Scientist: How can a nanobody grip a site made mostly of loops, where greasy side chains lie among charged ones? The target is a bacterial peptidase C1A (papain family) domain protein.

Target: MKYKKNFGWVPDIPDRRDFLYSAIRPVVKLPDKTDLREWCSEVEQQGRLGSCTAQALAGNIEFLDKRVDAVYVDVSRLFIYYNERALEGTVDYDSGASLRDGIKTLKKDGTCHEENWPYVISRFDKKPPARCYTEARLHRIESYHRLNTLSEMLTCLTEGYPFVFGFAVYESFESESVKRTGVVHMPKEKERVIGGHAVMAIGYDRQKKRFLVRNSWGRQWGMDGYFTMPFEYLETLAADFWTIRR

Starting nanobody: QVQLVETGGGLVQTGGSLRLSCKASGRTSGILGMGWFRQAPGKERDFVAKIRTYFGSTTYADSVKGRFTISRDNASNMVYLLMNNLKPEDTAVYYCAAARFLSYNGRDPDDYDYWGQGTQVTVSS

This is the structural model for those sequences.
């Protein structure tokens, strides 16, 4: 296999049936910096499972719960990961998934509490019990919109909402420097892609031209589980930009 | 599993034009970039042009800038290479290529996951 299997983002492309952020985009003045970490749940540990799309989406729902509903809910990542693969027909193996399919399951099935379907990696191929689906129907998203431009990404964050996205992972992303600092640079010319990864953007700095991004590899990785990434990286080496609303 | 089929190759006189087409079929939703390469007899495959899916940005080899245009129609899963002002040195088999991810440069054949069978372009003097 050309790519590492524990990177679980399956790329997707624009579809003309996608709902577009441009249709709901507010007219706002962009500040120099935005940082939404105060609304983020605790950084999770993905482990060896290629569930990064589910991790990013669970974090996004937990963000919305805290910011919009003023509650703390620990969302079952394994529930999301099973359901997105069920939509893709790949429940039997650790296939990863697309962000669009994961989001569709948040609208159709919803989410359940982590305690009702805990993150037990060996059970990734087991269908959650019916009680999880009954609970989940009470916790669905209302809408989702695709972001197409850097300006839309900055506006979405300024509005106070994160967006999820996928990016091509280069060898240097796993370097000791990135593990220690969380500072991601553009890849060098001879670096190779080692897989695709899905994450949640929660801030930006216009002066430094960097996004602030939440990872799912635990608090010990990077900058307390976060990293910064150049605007150029999202413009050239990333795709699948989505924002969701409750 | 993505299949790429090129059409539009042929014989053309110096200064002439051709439009190559590449039809992508199969699981094309996971393709973030597409490009064209060419191979003259006894030579390695050389980069010609690429296009990224999300932002539509294009990149060209220096030897074809201003003469060749790459474009994409996502609705039809088609990628085109419009070749104007053709020269004998443009004679080659032209290959369509697709990648799940592009490298930062995107000019290395090894960055592409899927390839077409190729179409011959011959430019007569």
């Amino acid at each position: 296999m050309k790519y590492k299997k524990n990177f679980g983002w399956v790329p997707d492309i624009p579809d003309r049936r996608d709902f577009l952020y441009s249709a709901i985009r507010p007219v706002v003045k962009l500040p120099d910096k935005t940082d939404l970490r105060e609304w983020c749940s605790e950084v999770e540990q993905q482990g060896r499972l290629g569930s990064c799309t589910a991790q990013a989406l669970a974090g996004n729902i937990e963000f919305l719960d805290k910011r919009v509903d003023a509650v703390y809910v620990d969302v079952s990542r394994l529930f999301i990961y099973y359901n997105e693969r069920a939509l893709e027909g790949t429940v039997d193996y650790d296939s990863g998934a697309s962000l669009r399919d994961g989001i569709k399951t948040l609208k159709k099935d919803g989410t359940c509490h982590e305690e009702n379907w805990p993150y037990v990696i060996s059970r990734f191929d087991k269908k959650p019990p019916a009680r999880c689906y009954t609970e989940a129907r009470l916790h669905r998203i209302e809408s989702y919109h695709r972001l197409n431009t850097l300006s839309e990404m900055l506006t979405c964050l300024t509005e106070g909402y994160p967006f999820v996205f996928g990016f091509a992972v280069y060898e240097s992303f796993e370097s000791e420097s990135v593990k220690r600092t969380g500072v991601v640079h553009m890849p060098k010319e001879k670096e190779r892609v080692i897989g695709g990864h899905a994450v949640m953007a929660i801030g930006y700095d216009r002066q430094k031209k960097r996004f602030l991004v939440r990872n799912s590899w635990g608090r010990q990785w990077g900058m307390d589980g976060y990293f910064t990434m150049p605007f150029e990286y999202l413009e050239t080496l990333a795709a699948d930009f989505w924002t969701i609303r409750r | 599993q993505v299949q790429l089929v090129e059409t539009g190759g042929g014989l053309v006189q110096t200064g002439g034009s051709l439009r190559l087409s590449c039809k992508a079929s199969g699981r094309t939703s996971g393709i973030l970039g597409m490009g064209w390469f060419r191979q003259a007899p006894g030579k390695e495959r050389d980069f010609v042009a690429k296009i990224r899916t999300y932002f539509g940005s294009t990149t060209y080899a220096d030897s074809v800038k201003g003469r060749f245009t790459i474009s994409r129609d996502n609705a039809s899963n088609m990628v085109y290479l419009l070749m104007n002002n053709l020269k004998p040195e443009d004679t080659a088999v032209y290959y369509c290529a697709a990648a799940r991810f592009l490298s930062y440069n995107g000019r290395d054949p090894d960055d592409y996951d899927y390839w077409g069978q190729g179409t011959q372009v011959t430019v007569s003097s």

Colleague: It has to cover nonpolar surface without leaving polar groups unpartnered. Every structure and binding change here is a model's prediction, not a measurement. Numbering is sequential along each chain, and mutations are always in the binder.

Scientist: In CDR1, Gly30 grazes the target's Pro11 and Ile31 its Ile13. Would you expect G30V with I31V to destabilise the complex?

Colleague: No, it is likely stabilised, and this design becomes the reference. Val30 packs against the target's Val10, while Val31 still only brushes Ile13. The added nonpolar contact may help, though neither mutation is seen alone.

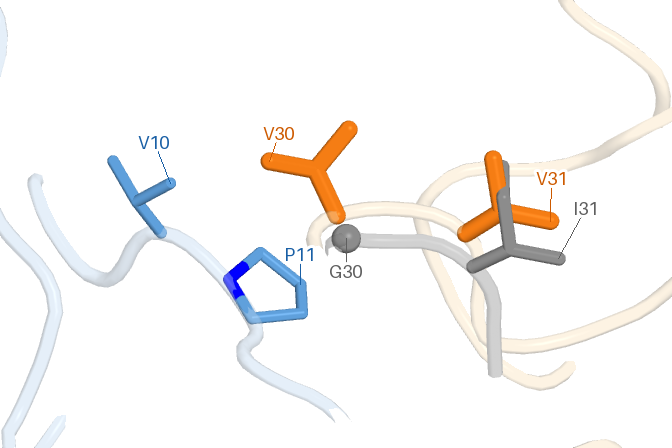
G30V and I31V beside the target's Val10 and Pro11, with old side chains gray, new ones orange and target residues blue. Here and below, any dashes link polar atoms that lie close in one sampled model; the discussion ignores those that don't recur across predictions.

Scientist: Phe55 in CDR2 lies against the target's Glu235 and Phe241, and Arg100 in CDR3 skims its Tyr3 and Pro11. Does F55M with R100I improve recognition?

Colleague: Yes, predicted recognition improves, and both join the reference. Ile100 packs on Pro11, Met55 merely grazes the target's Asn148, and the binder's Leu102 loses a backbone hydrogen bond to Tyr170. Replacing a charge with hydrocarbon beside proline plausibly helps, but the credit belongs to the pair.

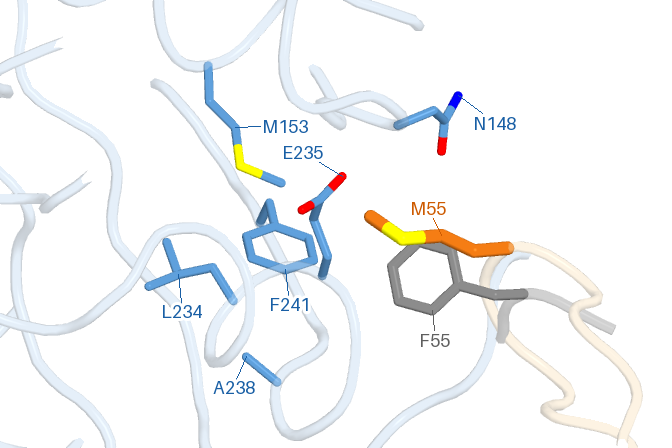
F55M near the target's Asn148, Glu235 and Phe241.

Scientist: Ser103 in CDR3 lightly touches the target's Tyr170 and Leu237. True or false: S103G would favor binding.

Colleague: False; it is predicted to disfavor binding, so serine stays. Gly103 only brushes the target's Tyr170 and Val193. The binder's Leu102 regains its bond to Tyr170 and Tyr104 packs there too, but Leu102 leaves Leu237. Glycine may make the loop too flexible.

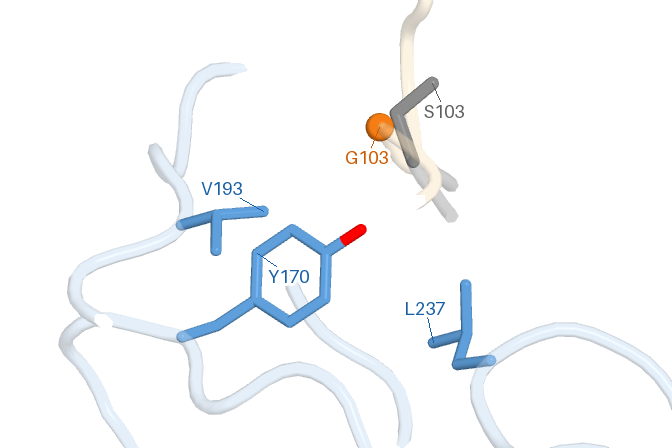
S103G with the target's Tyr170, Val193 and Leu237.

Scientist: Nearby, Asn105 hardly reaches the target's Glu189. Is N105Y better, worse or the same?

Colleague: Better, by prediction, and it enters the reference. Tyr105 lies against the target's Lys188 and Glu189, and neighbouring Tyr104 gains packing and a hydrogen bond with Glu232. The ring probably covers the hydrocarbon stems of those charged residues and steadies its neighbour.

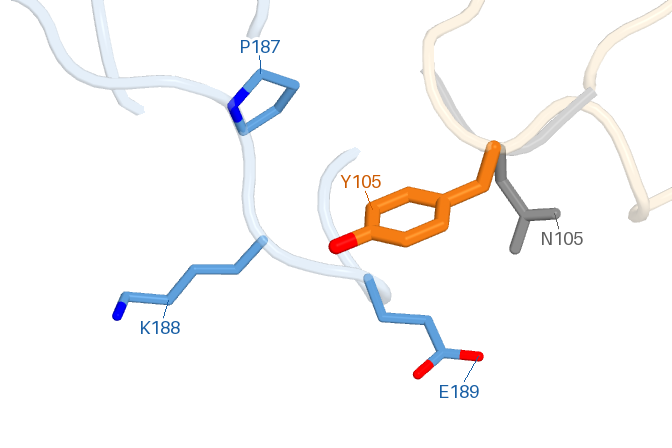
N105Y beside the target's Pro187, Lys188 and Glu189.

Scientist: Ser29 in CDR1 hydrogen-bonds backbone to backbone with the target's Ile13. Phe101 in CDR3 nestles among its Tyr3, Trp9, Pro11, Val193, Gly195 and Gly196. Would S29N with F101M destabilise the complex?

Colleague: Yes, likely by a lot, so neither is kept. Asn29 retains the bond, but Met101 touches only Tyr3, Trp9 and Ala168. The binder's Ile100 also loses Pro11, and its Asp113 loses Tyr3. A flat ring may fill this pocket better than a flexible chain, though S29N could contribute.

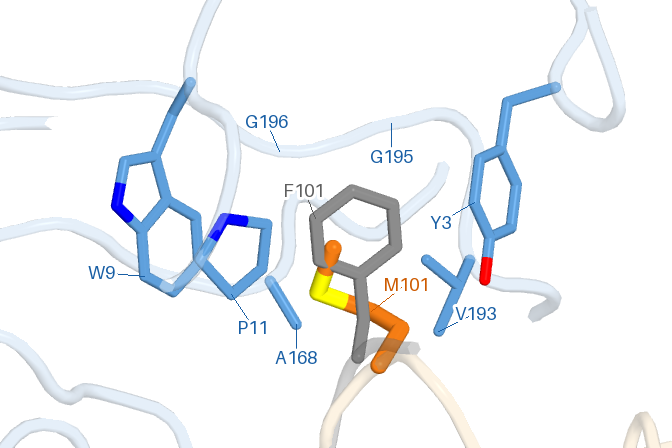
F101M among the target's Tyr3, Trp9, Pro11 and Ala168.

Scientist: Arg27 in CDR1 just brushes the target's Val10, and Ser29 has that bond to Ile13. Does R27T with S29W improve recognition?

Colleague: No, predicted recognition worsens sharply, and the reference stands. Neither new residue holds a steady contact. Despite new packing elsewhere, the binder's Thr53 and Tyr54 come off the target's Ile13 and Pro14. Perhaps the mutations shift CDR1 and disturb CDR2 with it.

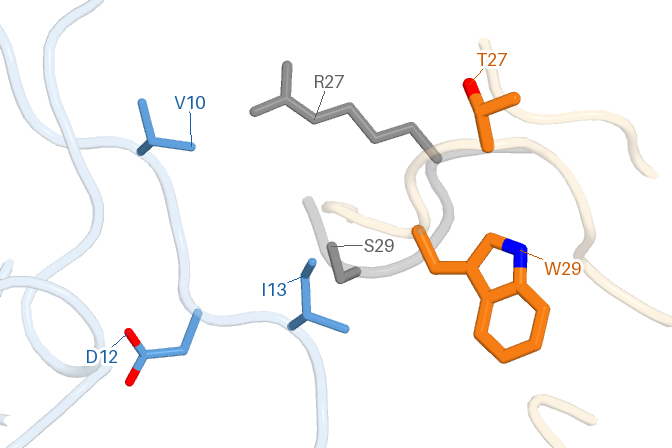
S29W and R27T near the target's Val10, Asp12 and Ile13.

Scientist: Arg52 in CDR2 packs on the target's Thr236 and hydrogen-bonds to its backbone. Tyr104 lies against its Met186, Pro187, Glu232 and Leu237, with a hydrogen bond to Glu232 and a backbone one to Tyr170. True or false: R52A with Y104W would favor binding.

Colleague: False; the pair is expected to disfavor it strongly and is dropped. Ala52 has no steady contact. Trp104 keeps the packing and backbone bond and adds Thr236, but loses the hydrogen bond to Glu232. Either polar loss could matter.

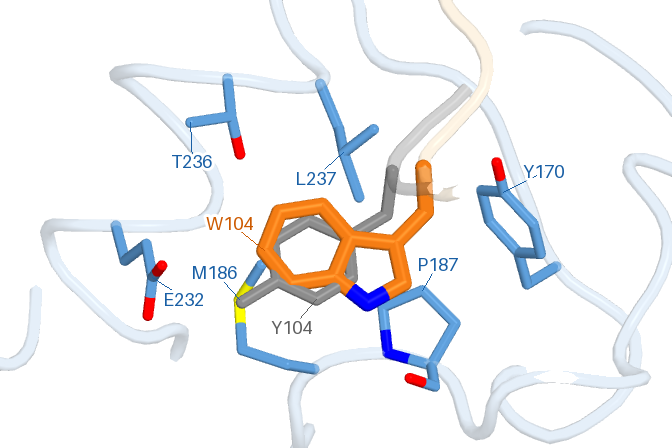
Y104W among the target's Tyr170, Met186, Glu232 and Thr236.

Scientist: Asp113 in CDR3 forms a salt bridge with the target's Lys2, and hydrogen-bonds and packs with its Tyr3. Is D113V better, worse or the same when paired with R52I, at the Thr236 contact?

Colleague: Far worse in the prediction, so both are dropped. Val113 packs on Lys2 and Tyr3, and Ile52 finds no steady partner. Hydrocarbon side chains cannot replace the lost polar bonds, a likely cost shared in unknown proportion.

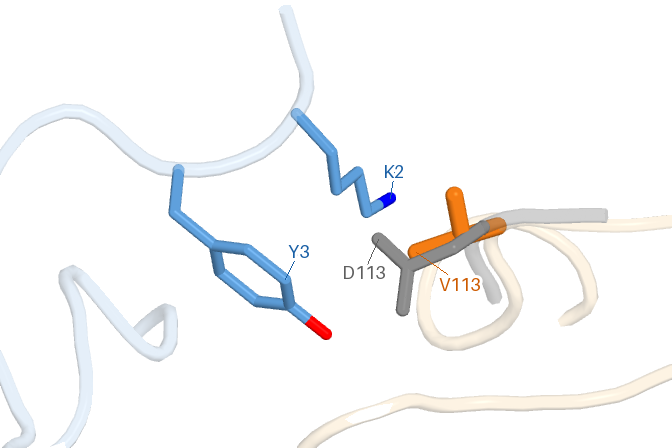
D113V beside the target's Lys2 and Tyr3.

Scientist: Ile100 rests on the target's Pro11, and Tyr104 bonds to its Glu232. Would I100L with Y104F destabilise the complex?

Colleague: Yes, it is likely much less stable, and the reference holds. Leu100 only skims Tyr3 and Pro11. Phe104 keeps its packing and backbone bond but has no hydroxyl for Glu232. Branching at one position, the hydroxyl at the other, or both may matter.

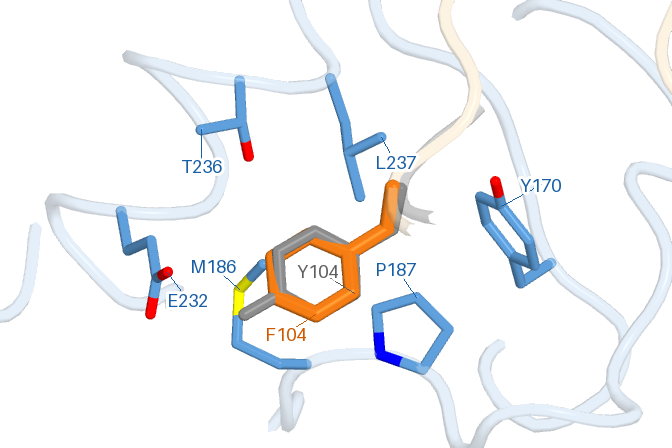
Y104F with the target's Tyr170, Pro187, Glu232 and Leu237.

Scientist: Leu102 packs against the target's Leu237, while Arg27 grazes its Val10. Does R27L with L102G improve recognition?

Colleague: No, modelled recognition worsens, so neither stays. Leu27 has no steady contact, and Gly102 just brushes the target's Tyr170 and Val193. New contacts form elsewhere, but the binder's Ser29, Thr53 and Tyr54 let go of Ile13 and Pro14. Lost leucine packing may hurt. The same slippage accompanies the other Arg27 mutation, so that residue might support CDR1.

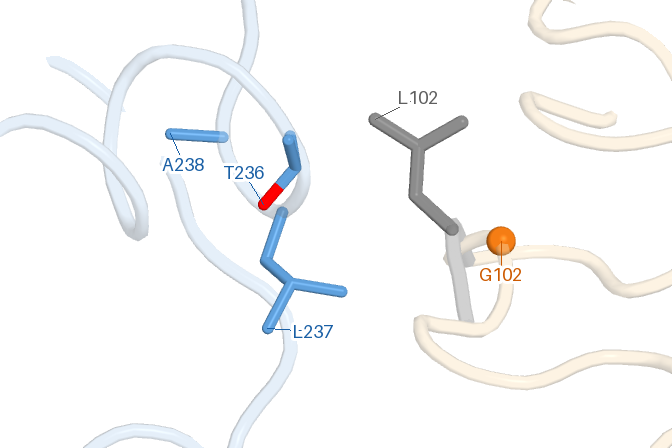
L102G near the target's Thr236, Leu237 and Ala238.

Scientist: Leu32 in CDR1 sits against the target's Trp9, Pro11 and Ala239. True or false: L32F would favor binding.

Colleague: False; predicted binding falls steeply, and leucine stays. The complex cannot be placed with confidence, so there are no contacts to interpret. The space may be too tight for a ring.

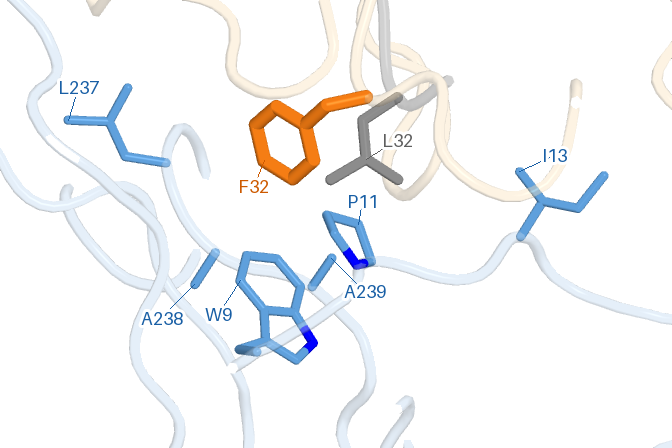
L32F with the target's Trp9, Pro11 and Ala239.

Scientist: Back to Tyr104, which spans the target's Tyr170, Met186, Pro187, Glu232 and Leu237. Is Y104V better, worse or the same?

Colleague: Worse, as computed, so tyrosine stays. Val104 retains only Leu237, although the binder's Leu102 picks up Tyr170 and Ala238. Valine probably lacks the reach and the hydroxyl. The drop is smaller than for the tryptophan and phenylalanine designs, so their partner mutations may well contribute.

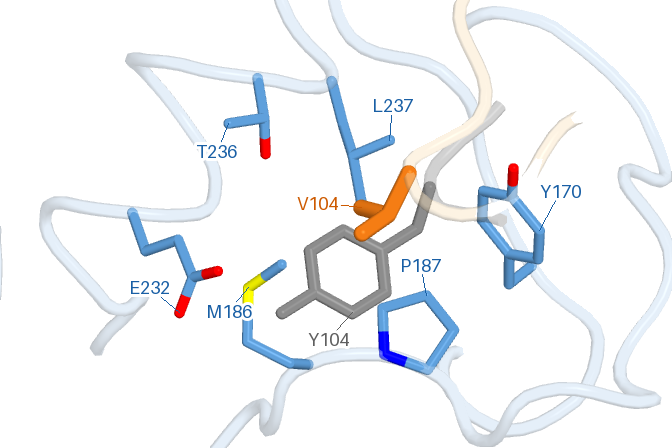
Y104V among the target's Met186, Pro187, Glu232 and Leu237.

Scientist: Tyr105 covers the target's Lys188 and Glu189. Would you expect Y105K to destabilise the complex?

Colleague: Yes, it is likely destabilised, and the reference is unchanged. Lys105 packs on Glu189 without a salt bridge and misses Lys188, while the binder's Tyr104 loses Glu232. As with asparagine here, lacking the ring seems to leave that neighbour less well seated.

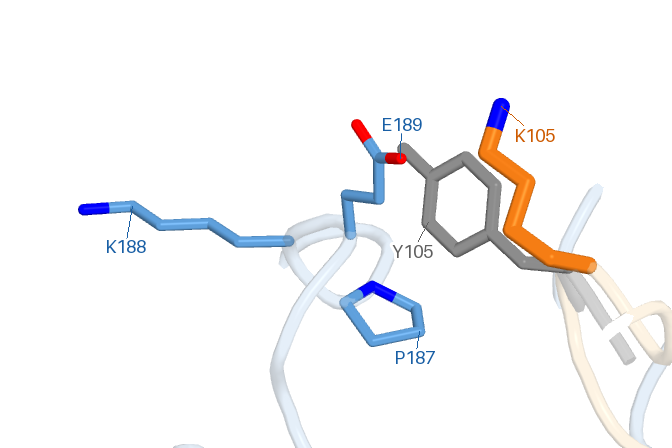
Y105K beside the target's Pro187, Lys188 and Glu189.

Scientist: Tyr54 in CDR2 packs on the target's Pro14, Ala239 and Phe241, and Leu32 on its Trp9, Pro11 and Ala239. Does L32Y with Y54M improve recognition?

Colleague: No, predicted recognition is much worse, and both are discarded. No reliable arrangement emerges. That echoes L32F and fits crowding by a ring, leaving the effect of Y54M unknown.

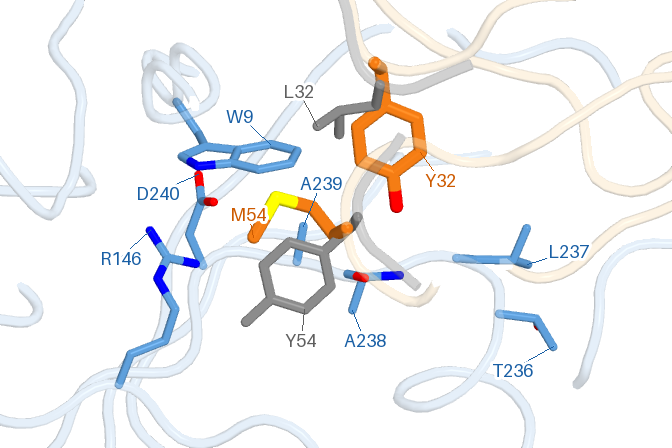
Y54M and L32Y near the target's Trp9, Arg146 and Ala239.

Scientist: Thr53 touches the target's Ile13, next to Tyr54 on its Pro14, Ala239 and Phe241. True or false: T53S with Y54W would favor binding.

Colleague: False; it is predicted to disfavor binding heavily and is not kept. Ser53 has no steady contact, and Trp54 keeps Phe241 but trades Pro14 and Ala239 for Asn148. The missing methyl, the larger ring or both may spoil the fit.

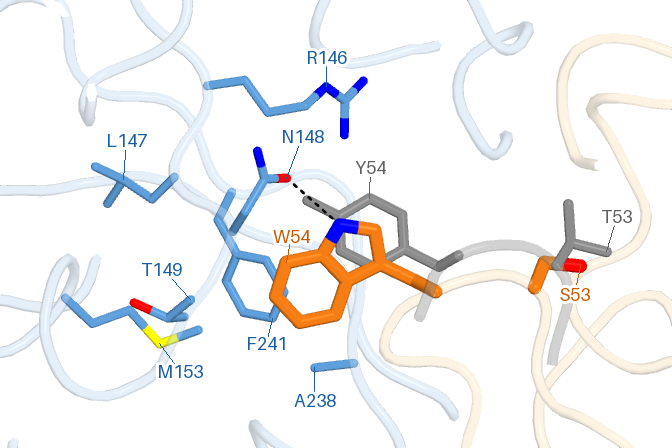
Y54W and T53S near the target's Arg146, Asn148 and Phe241.

Scientist: Which design is best overall?

Colleague: The one carrying G30V, I31V, F55M, R100I and N105Y. Its predicted binding is far better than the start's, with a confidently modelled interface.

Final nanobody: QVQLVETGGGLVQTGGSLRLSCKASGRTSVVLGMGWFRQAPGKERDFVAKIRTYMGSTTYADSVKGRFTISRDNASNMVYLLMNNLKPEDTAVYYCAAAIFLSYYGRDPDDYDYWGQGTQVTVSS

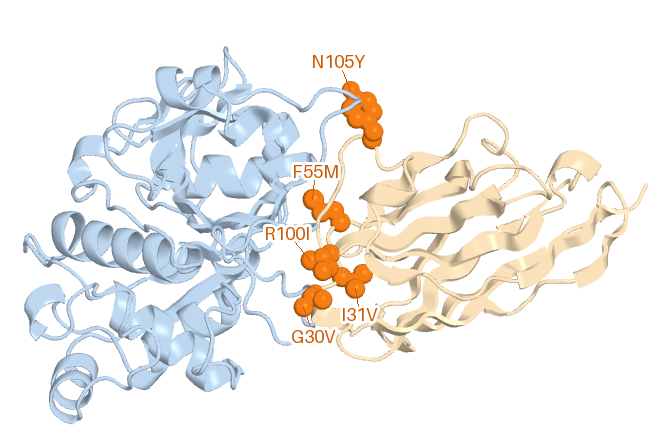
The final complex, with the target pale blue, the binder pale orange and side chains that differ from the start as orange spheres.

Scientist: So what does this target want?

Colleague: The predictions favor fitted nonpolar side chains around the target's Trp9 and Pro11: the binder's Leu32, Ile100 and Phe101. They favor Thr53 on the target's Ile13, Leu102 on its Leu237, and tyrosines at binder positions 54, 104 and 105, with Tyr104 bonding to Glu232. They also favor keeping the polar links from the binder's Ser29 to Ile13, Arg52 to Thr236, and Asp113 to Lys2 and Tyr3, though much of this evidence comes from paired mutations. They argue against rings at 32, glycine at 102 or 103, valine at 104, lysine at 105, and trading polar bonds for packing alone.